# Tuning an antibody against a Brevundimonas DUF1493 protein

The surface covered by this antibody Fv was a mostly helical face of a DUF1493 family protein from Brevundimonas, together with an adjoining loop. Glutamates and aspartates lay there among glycines and a few hydrophobic side chains.

Target sequence: MTQSEQAREIILEHVVGVLRGVTMSEGEAVTEATELYYDLGLSGEDLADAIDEIRAPYGTDFSGMDLRRYAPGEGYDPGFNILRDFREWRGKRTYRSLTVASLIEAIQAGSWSDR

Starting antibody: VH: DVQLQESGPSLVKPSQTLSLTCSVTGDTSKIKKLSWIRKFPGNRLEYMGYVNREGDAIYNPSLKSRISITRDTSKNQYYLDLNSVTTEDTATYYCANYSLEYWGQGTLVTVSA VL: DIVLTQSPATLSVTPGNSVSLSCRASQSVGHSLHWYQQKSHESPRLLIKYTIIKESGIPSRFSGSGSGTDFTLSINSVETEDFGMYFCQQSKDFPFTFGGGTKLEIK

This is the structural model for those sequences.
């Protein structure tokens, strides 16, 4: 295992640990492909808290991240979003994919870049 | 800076409920999830469980039928209840954040007739 | 539950010398292994998280290494303030577990 591969695996384990604690899913498998909203249900303040906990040991700059692209905001009521519910029933996604891998890449780059 | 402080009785009788409070002061934003840990005589540490911001908790399976961890957001307080205690529950009890970076000073609880 | 076995149980050292403390896991914990120091009448203090990452304010003489099941905490040139108990802790699987500790004492 190279030093670069070891560094990435340590970042992954840190990210997974934060996410399991926020989602209360201590037995659930979390991988680089795991999506924070669509797989783990993170939104609103919980998502913001998770990002803050993930970035803090590394000092990664997430100031350019618009969380609303990736998940509904705090206080969101799915009952009022009939169009979103219909689209999800049909398999369409309202929010962009936010994966564990992308968080690791942001940590390695020093900042988040919206895609 | 954040400070955590355990409080509660130092002596509890067998079969009673051990009830402790963790008070969080200072930069309370550093505590999003709160853990309870205990240290038995002989230096054995046991992770008991944690509670998140929304009040949902996960418990060590060894304690699941006896333990409750709750919170009061308005007071920045977190609570541990351990039911039906025996002398084997004698330990120093700590509260800490989820990643176990910030710890309270600990409180010794003795379970004795 | 993942069992962490620390060795030796007690390690006597003259200040200025270097030591290594061992933690072995009953199954792989990847890099999710953390080290704590606890002095008499104090709370545990996190030293190193995720095998190698030192907490803020931890002296450079402390370092961690290992992966999987075998982990080491190294202290180069032990100082008198370093004496006390050292615990490893894993966060790979719930419930999180701690090792039994190594007592570092003056020789």
């Amino acid at each position: 295992m190279t030093q670069s591969e070891q560094a990435r695996e340590i970042i992954l384990e840190h990210v997974v640990g934060v996410l399991r604690g926020v989602t209360m899913s201590e037995g659930e498998a979390v991988t680089e492909a795991t999506e924070l909203y669509y797989d783990l249900g993170l939104s609103g303040e919980d998502l913001a808290d998770a990002i803050d906990e993930i970035r803090a040991p590394y000092g990664t700059d997430f100031s350019g991240m618009d969380l609303r692209r990736y998940a509904p905001g705090e206080g969101y009521d799915p009952g009022f979003n009939i169009l979103r519910d219909f689209r999800e029933w049909r398999g369409k996604r309202t929010y962009r994919s936010l994966t564990v891998a992308s968080l690791i890449e942001a940590i390695q780059a020093g900042s988040w870049s919206d895609r | 800076d954040v400070q955590l402080q355990e409080s509660g009785p130092s002596l509890v009788k067998p079969s009673q409920t051990l009830s402790l409070t963790c008070s969080v002061t200072g930069d309370t934003s550093k505590i999003k999830k709160l853990s309870w840990i205990r240290k038995f005589p002989g230096n054995r540490l046991e992770y008991m469980g944690y509670v998140n911001r929304e009040g949902d908790a996960i418990y060590n399976p060894s304690l699941k039928s006896r333990i409750s961890i709750t919170r009061d957001t308005s007071k920045n307080q977190y609570y541990l209840d351990l039911n039906s205690v025996t002398t084997e529950d004698t330990a120093t009890y700590y509260c800490a954040n989820y990643s176990l970076e910030y710890w309270g000073q600990g409180t010794l609880v003795t379970v004795s007739a | 539950d993942i069992v962490l076995t620390q060795s030796p149980a007690t390690l006597s050292v003259t200040p200025g010398n270097s030591v290594s403390l061992s933690c072995r896991a009953s199954q792989s914990v990847g890099h999710s292994l953390h080290w704590y120091q606890q002095k008499s009448h104090e709370s545990p203090r996190l030293l190193i998280k995720y095998t190698i990452i030192k907490e803020s304010g931890i002296p450079s003489r402390f370092s961690g290494s290992g992966s999987g099941t075998d982990f080491t905490l190294s202290i180069n040139s032990v100082e008198t303030e370093d004496f006390g108990m050292y615990f490893c802790q894993q966060s790979k699987d719930f419930p999180f577990t701690f090792g039994g500790g190594t007592k570092l004492e003056i020789k």

Nothing was measured experimentally, and all structures and binding effects were computational predictions. Residues were numbered sequentially along each chain, rather than by an antibody convention. Each mutant was built from the best design so far, the incumbent, and compared with it.

## 1. Heavy-chain position 32

The first mutation was K to H at heavy-chain position 32, where lysine rested against target D49 and E53. It left predicted binding about the same, and the starting design remained the incumbent. Histidine kept both contacts and added a hydrogen bond to target D52, which brought no evident benefit.

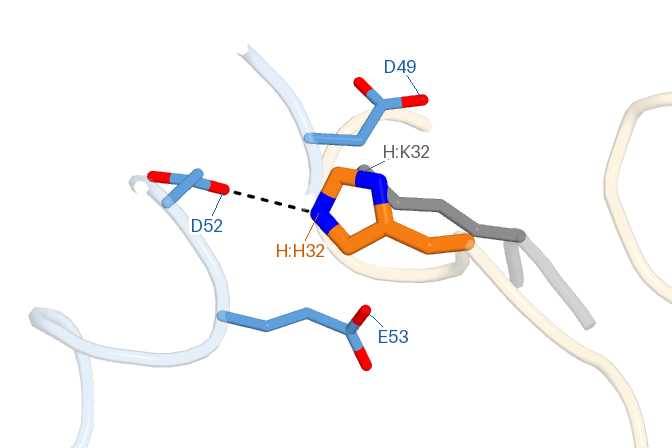
Heavy-chain K to H at position 32, with the old side chain gray, the new one orange, and target D49, D52 and E53 blue. Only one of the repeated predictions is pictured each time, with dashes for its possible hydrogen bonds; the text goes by what most predictions agree on, which may be fewer bonds.

## 2. Light-chain position 32

Light-chain S32 hydrogen-bonded to target E13 through both backbone and side chain. For the S to K mutant at this position, expected binding was far weaker than the incumbent's. No reliable bound arrangement emerged, but lysine may have been too long for a site that accommodated a small hydroxyl, despite its complementary charge.

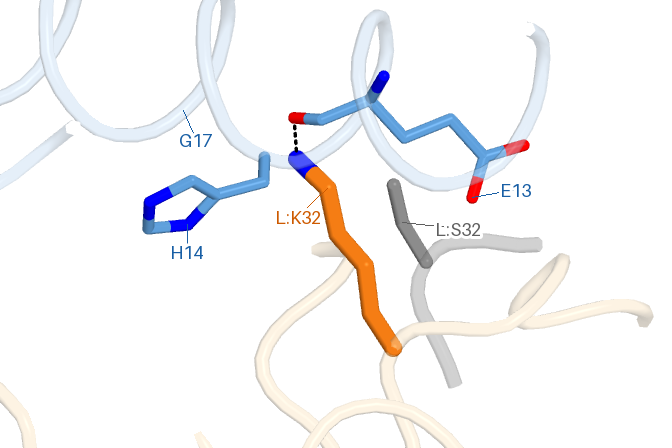
Light-chain S to K at position 32, with target E13, H14 and G17.

## 3. Light-chain position 31

Light-chain H31 lay against target Q6, I10 and E13, with backbone and side-chain hydrogen bonds to E13. Here H to F raised predicted binding, and the mutant became the incumbent. Phenylalanine gave up the side-chain hydrogen bond, kept the other contacts and also reached target E9. Broader packing along the helix probably outweighed the lost bond.

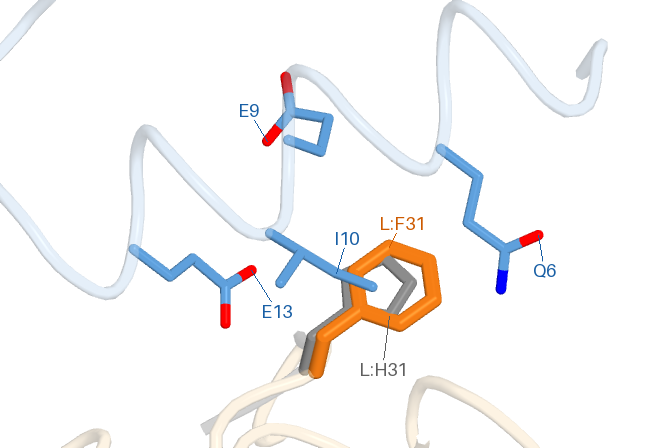
Light-chain H to F at position 31, with target Q6, E9, I10 and E13.

## 4. Heavy-chain position 53 and light-chain positions 30, 31 and 53

Heavy-chain R to Q at position 53 replaced an arginine salt-bridged to target E45 and D49. It came with light-chain G to T at position 30, F to L at 31 and I to F at 53. The glycine had grazed target E13, the phenylalanine had covered that helix, and the isoleucine had brushed target I10 and Y58.

Together they left the antibody a far weaker predicted binder, with no dependable placement on the target. Losing the arginine's charge or the ring at position 31 could have mattered, but no single mutation could be blamed.

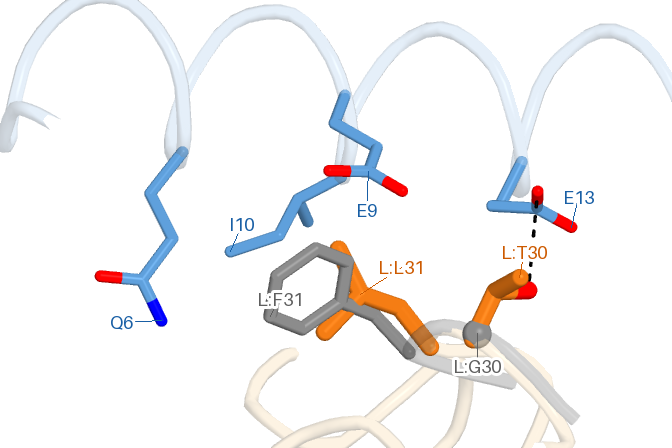
Light-chain F to L at position 31 and G to T at 30, with target Q6, E9, I10 and E13.

## 5. Heavy-chain positions 54 and 56 and light-chain positions 53 and 92

The heavy-chain mutations were E to K at position 54, which sat near the like-charged target D46, and D to N at 56, which contacted target M24. The light-chain mutations were I to L at position 53, at the fringe of target I10 and Y58, and K to R at 92, whose backbone hydrogen-bonded to target R20.

For this mutant, expected binding was stronger than the incumbent's, and all four mutations were carried forward. Heavy-chain K54 formed a salt bridge with target D46, while heavy-chain N56 largely withdrew from target M24. Light-chain L53 settled against target I10, and light-chain R92 added a salt bridge to target E13. Turning repulsion into attraction was a plausible contributor, though it was never tested alone.

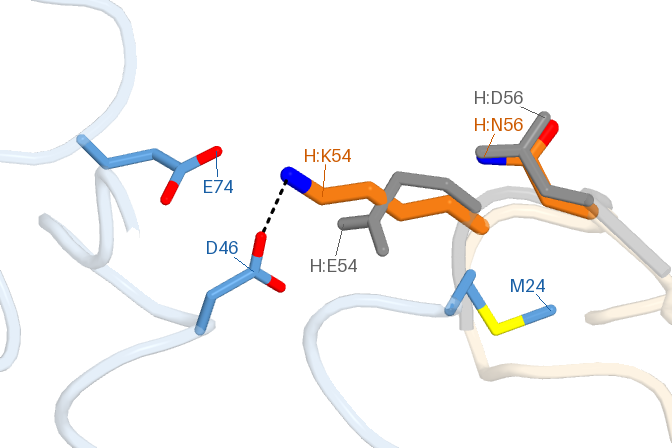
Heavy-chain E to K at position 54 and D to N at 56, with target M24, D46 and E74.

## 6. Light-chain position 31

Light-chain F31 now touched target M1, Q6, E9, I10 and E13. Here F to Y kept predicted binding roughly steady, so phenylalanine stayed. Tyrosine made the same contacts, suggesting that the ring did the work and the hydroxyl added little.

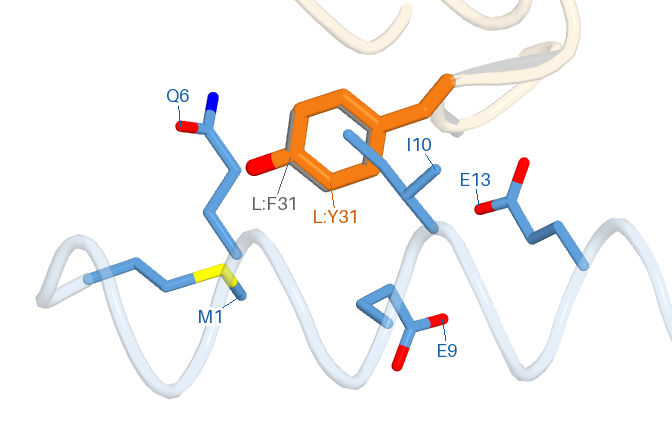
Light-chain F to Y at position 31, with target M1, Q6, E9, I10 and E13.

## 7. Light-chain position 31

On the same patch, F to R at light-chain position 31 left the antibody a much weaker predicted binder. Arginine gained a salt bridge to target E9 and kept the backbone hydrogen bond, but no longer packed against target M1 or E13. A flexible charged side chain apparently could not replace a flat ring, even beside acidic residues.

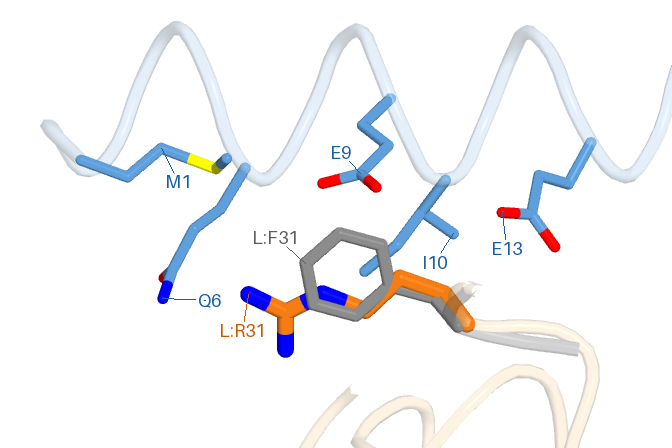
Light-chain F to R at position 31, with target M1, Q6, E9, I10 and E13.

## 8. Light-chain position 29

Light-chain V29 made only glancing contact with target E13. For the V to R mutant, expected binding was on par with the incumbent's, and valine was retained. Arginine also scarcely reached the glutamate, so its charge probably had little chance to help.

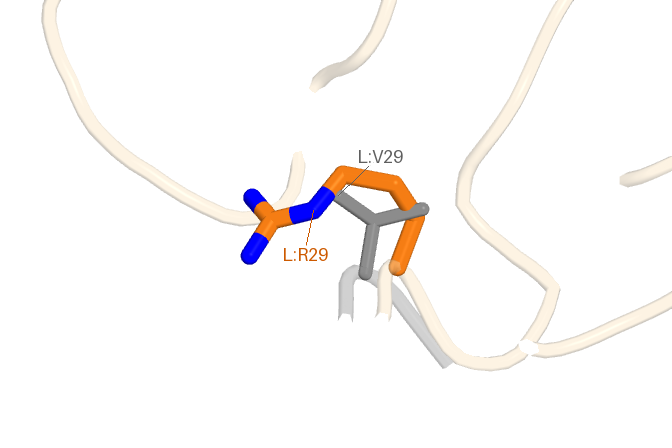
Light-chain V to R at position 29, with no target residue close enough to be drawn.

## 9. Heavy-chain position 98

In CDR-H3, heavy-chain Y98 lay over target G21 and hydrogen-bonded to target E26 and the backbone of target G17. Here Y to R raised predicted binding, giving a new incumbent. Arginine preserved both glycine contacts and formed a salt bridge with E26, although heavy-chain Y50 lost its contact with G21. The gain likely came from adding a charge pair while still satisfying the target backbone.

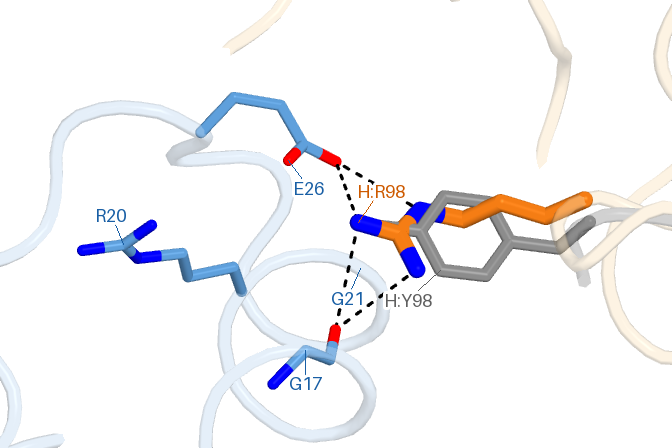
Heavy-chain Y to R at position 98, with target G17, R20, G21 and E26.

## 10. Light-chain position 31

F to P at light-chain position 31 replaced the residue that spanned the target patch from M1 to E13. It left the antibody a weaker predicted binder. Contacts with target M1 and Q6 disappeared, as did the backbone hydrogen bonds from light-chain positions 31 and 32 to target E13. Proline lacks an amide hydrogen and constrains the backbone, which probably disturbed its neighbor too.

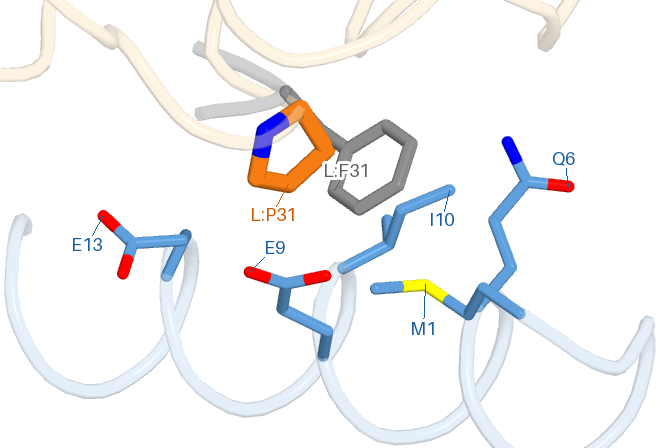
Light-chain F to P at position 31, with target M1, Q6, E9, I10 and E13.

## 11. Light-chain position 53

Light-chain L53 leaned on target I10. For the L to S mutant, expected binding was far weaker than the incumbent's. The antibody docked differently, with serine just brushing target P57. A hydrophobic side chain here may have helped hold the original orientation.

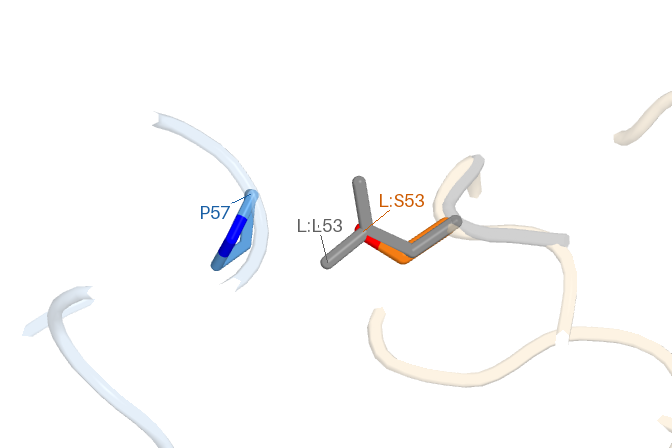
Light-chain L to S at position 53, with target P57 and the old binder overlaid on the new pose.

## 12. Heavy-chain position 98

Heavy-chain R98 engaged target G17, G21 and E26. Here R to N lowered predicted binding. Asparagine lost all three contacts and touched target E53 instead, while heavy-chain K33 lost its salt bridge to that residue. Asparagine seemed too short to span a site that both tyrosine and arginine had reached across.

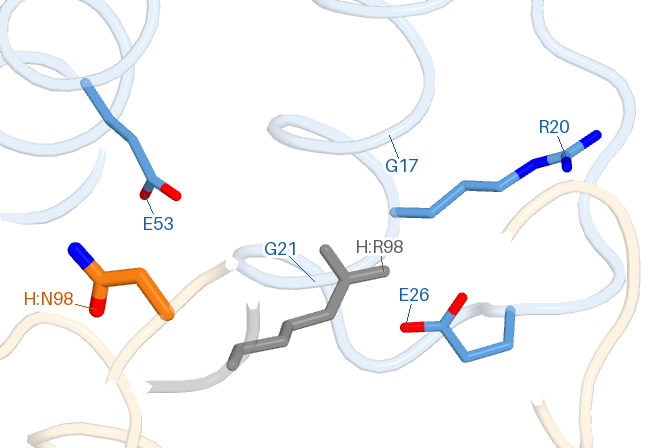
Heavy-chain R to N at position 98, with target G17, R20, G21, E26 and E53.

## 13. Heavy-chain position 50

Heavy-chain Y50 sat against target M24 and E26 and hydrogen-bonded to the latter. Y to F at this position left the antibody a weaker predicted binder. Phenylalanine touched target G21 and M24 but lost E26, and two light-chain contacts also lapsed. Since only a hydroxyl had been removed, its hydrogen bond was probably valuable.

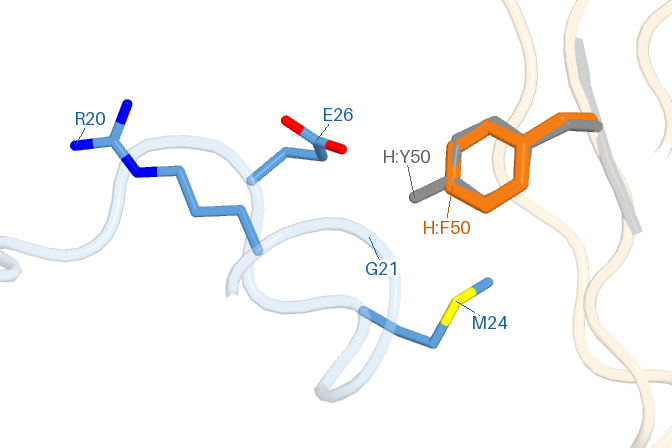
Heavy-chain Y to F at position 50, with target R20, G21, M24 and E26.

## 14. Light-chain position 92

In the incumbent, light-chain R92 retained its backbone hydrogen bond to target R20 but no longer showed the salt bridge to target E13. For the R to H mutant, expected binding was about equal to the incumbent's, and arginine stayed. Histidine kept the bond, consistent with an interaction that depended little on the side chain.

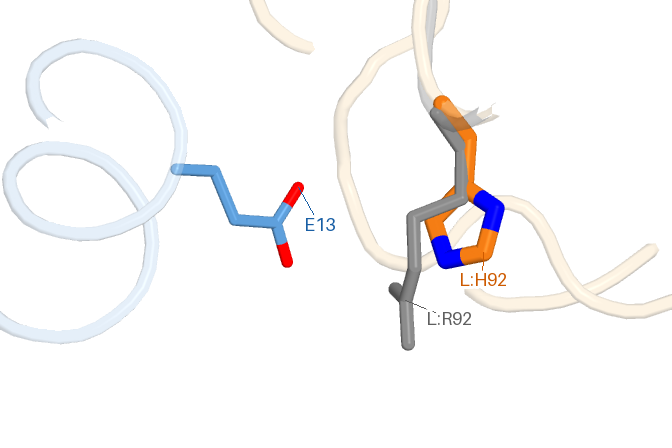
Light-chain R to H at position 92, with target E13.

## 15. Heavy-chain positions 50, 53 and 54 and light-chain position 32

This mutant combined heavy-chain Y to F at position 50, R to K at 53 and K to R at 54 with light-chain S to D at 32. The old residues had all bonded to target acids: respectively E26, the E45 and D49 pair, D46, and E13.

Here the mutations sharply lowered predicted binding, and the complex could not be modelled with confidence. Aspartate beside target E13 may have added repulsion to the hydroxyl loss already seen to be unfavorable, but the individual effects remained unresolved.

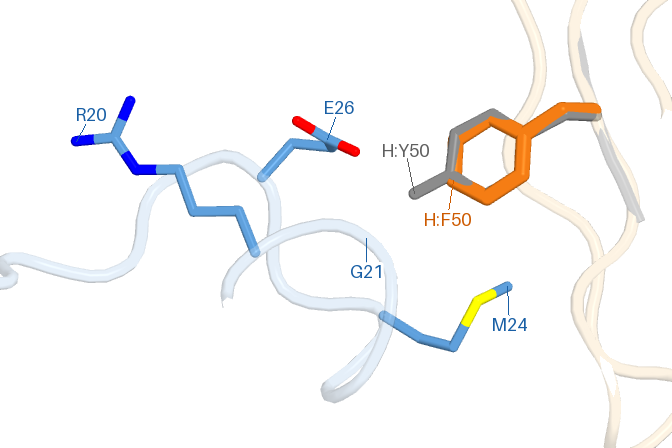
Heavy-chain Y to F at position 50, with target R20, G21, M24 and E26 and the mutant overlaid on the earlier design's pose.

## 16. Heavy-chain position 53

R to F at heavy-chain position 53 replaced the salt-bridge partner of target E45 and D49. It left the antibody a weaker predicted binder. Phenylalanine contacted only target D46, and although heavy-chain K32 picked up a bridge to D49, this apparently did not make up for the two lost.

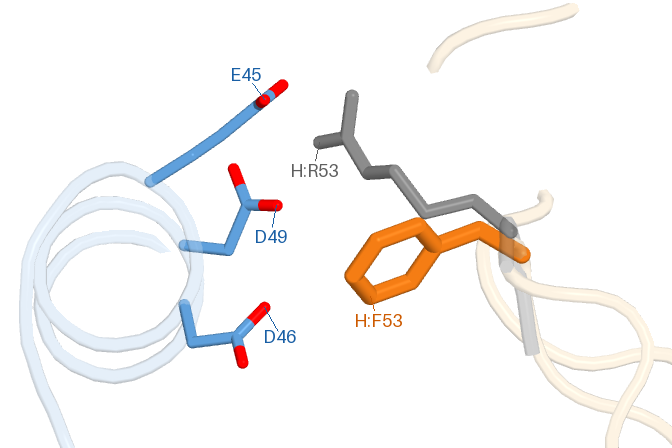
Heavy-chain R to F at position 53, with target E45, D46 and D49.

## 17. Heavy-chain position 54 and light-chain positions 31, 92 and 94

Heavy-chain K to R at position 54 altered the partner of target D46. Light-chain F to L at position 31, R to M at 92 and F to Y at 94 altered residues touching the target's I10 patch, R20 and E26, respectively.

For this mutant, expected binding was far weaker than the incumbent's. The antibody shifted, pairing heavy-chain R54 with target D77. Light-chain L31 met target H14 and P57, light-chain M92 met target V16 and G17, and light-chain Y94 only skimmed the loop. These contacts belonged to a different arrangement and did not reveal which mutation caused the loss.

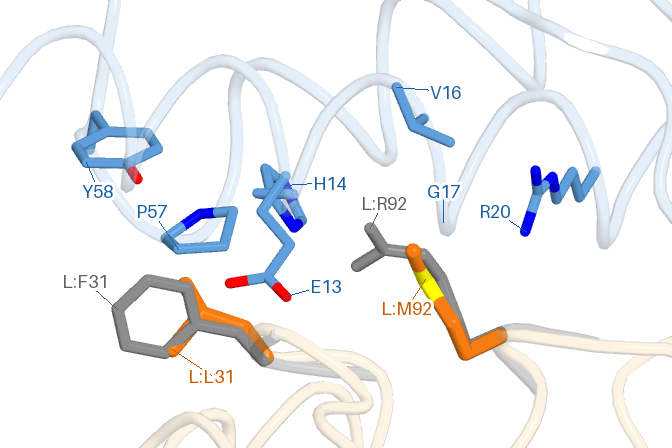
Light-chain F to L at position 31 and R to M at 92, with target H14, V16, G17 and P57 and the old binder overlaid on the new pose.

## What the predictions favored

The best design was mutant 9: VH: DVQLQESGPSLVKPSQTLSLTCSVTGDTSKIKKLSWIRKFPGNRLEYMGYVNRKGNAIYNPSLKSRISITRDTSKNQYYLDLNSVTTEDTATYYCANRSLEYWGQGTLVTVSA VL: DIVLTQSPATLSVTPGNSVSLSCRASQSVGFSLHWYQQKSHESPRLLIKYTILKESGIPSRFSGSGSGTDFTLSINSVETEDFGMYFCQQSRDFPFTFGGGTKLEIK

It carried heavy-chain K54, N56 and R98 and light-chain F31, L53 and R92. Its interface was modelled with confidence, and its predicted binding was far stronger than the starting antibody's.

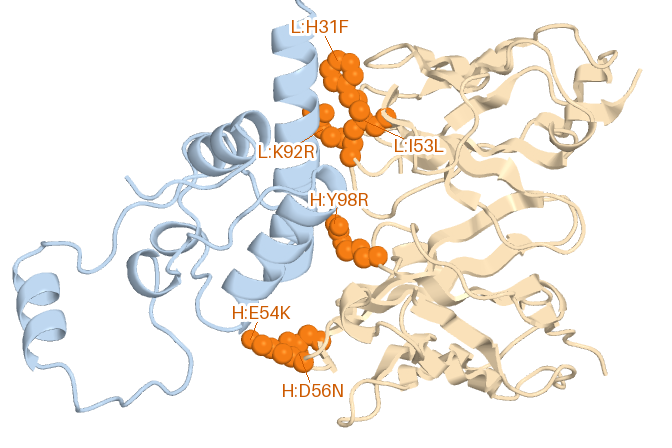
The final complex, with the target pale blue, the binder pale orange and side chains that differ from the start as orange spheres.

On the heavy-chain side, the predictions favored positive charges within reach of target acids: R53 for target E45 and D49, R98 for target E26, and probably K54 for target D46. They also favored keeping the hydroxyl of heavy-chain Y50. On the light-chain side, they favored phenylalanine or tyrosine at position 31, a small serine at 32 bonded to target E13, and a hydrophobic residue at 53 beside target I10. Heavy-chain position 32 and light-chain positions 29 and 92 tolerated the single mutations tried.

The predictions argued against proline at light-chain position 31, a small polar residue at light-chain 53 and a short one at heavy-chain 98. They also discouraged adding positive charge indiscriminately: acidic as this surface was, arginine at light-chain 31 and lysine at light-chain 32 each caused a large loss of predicted binding.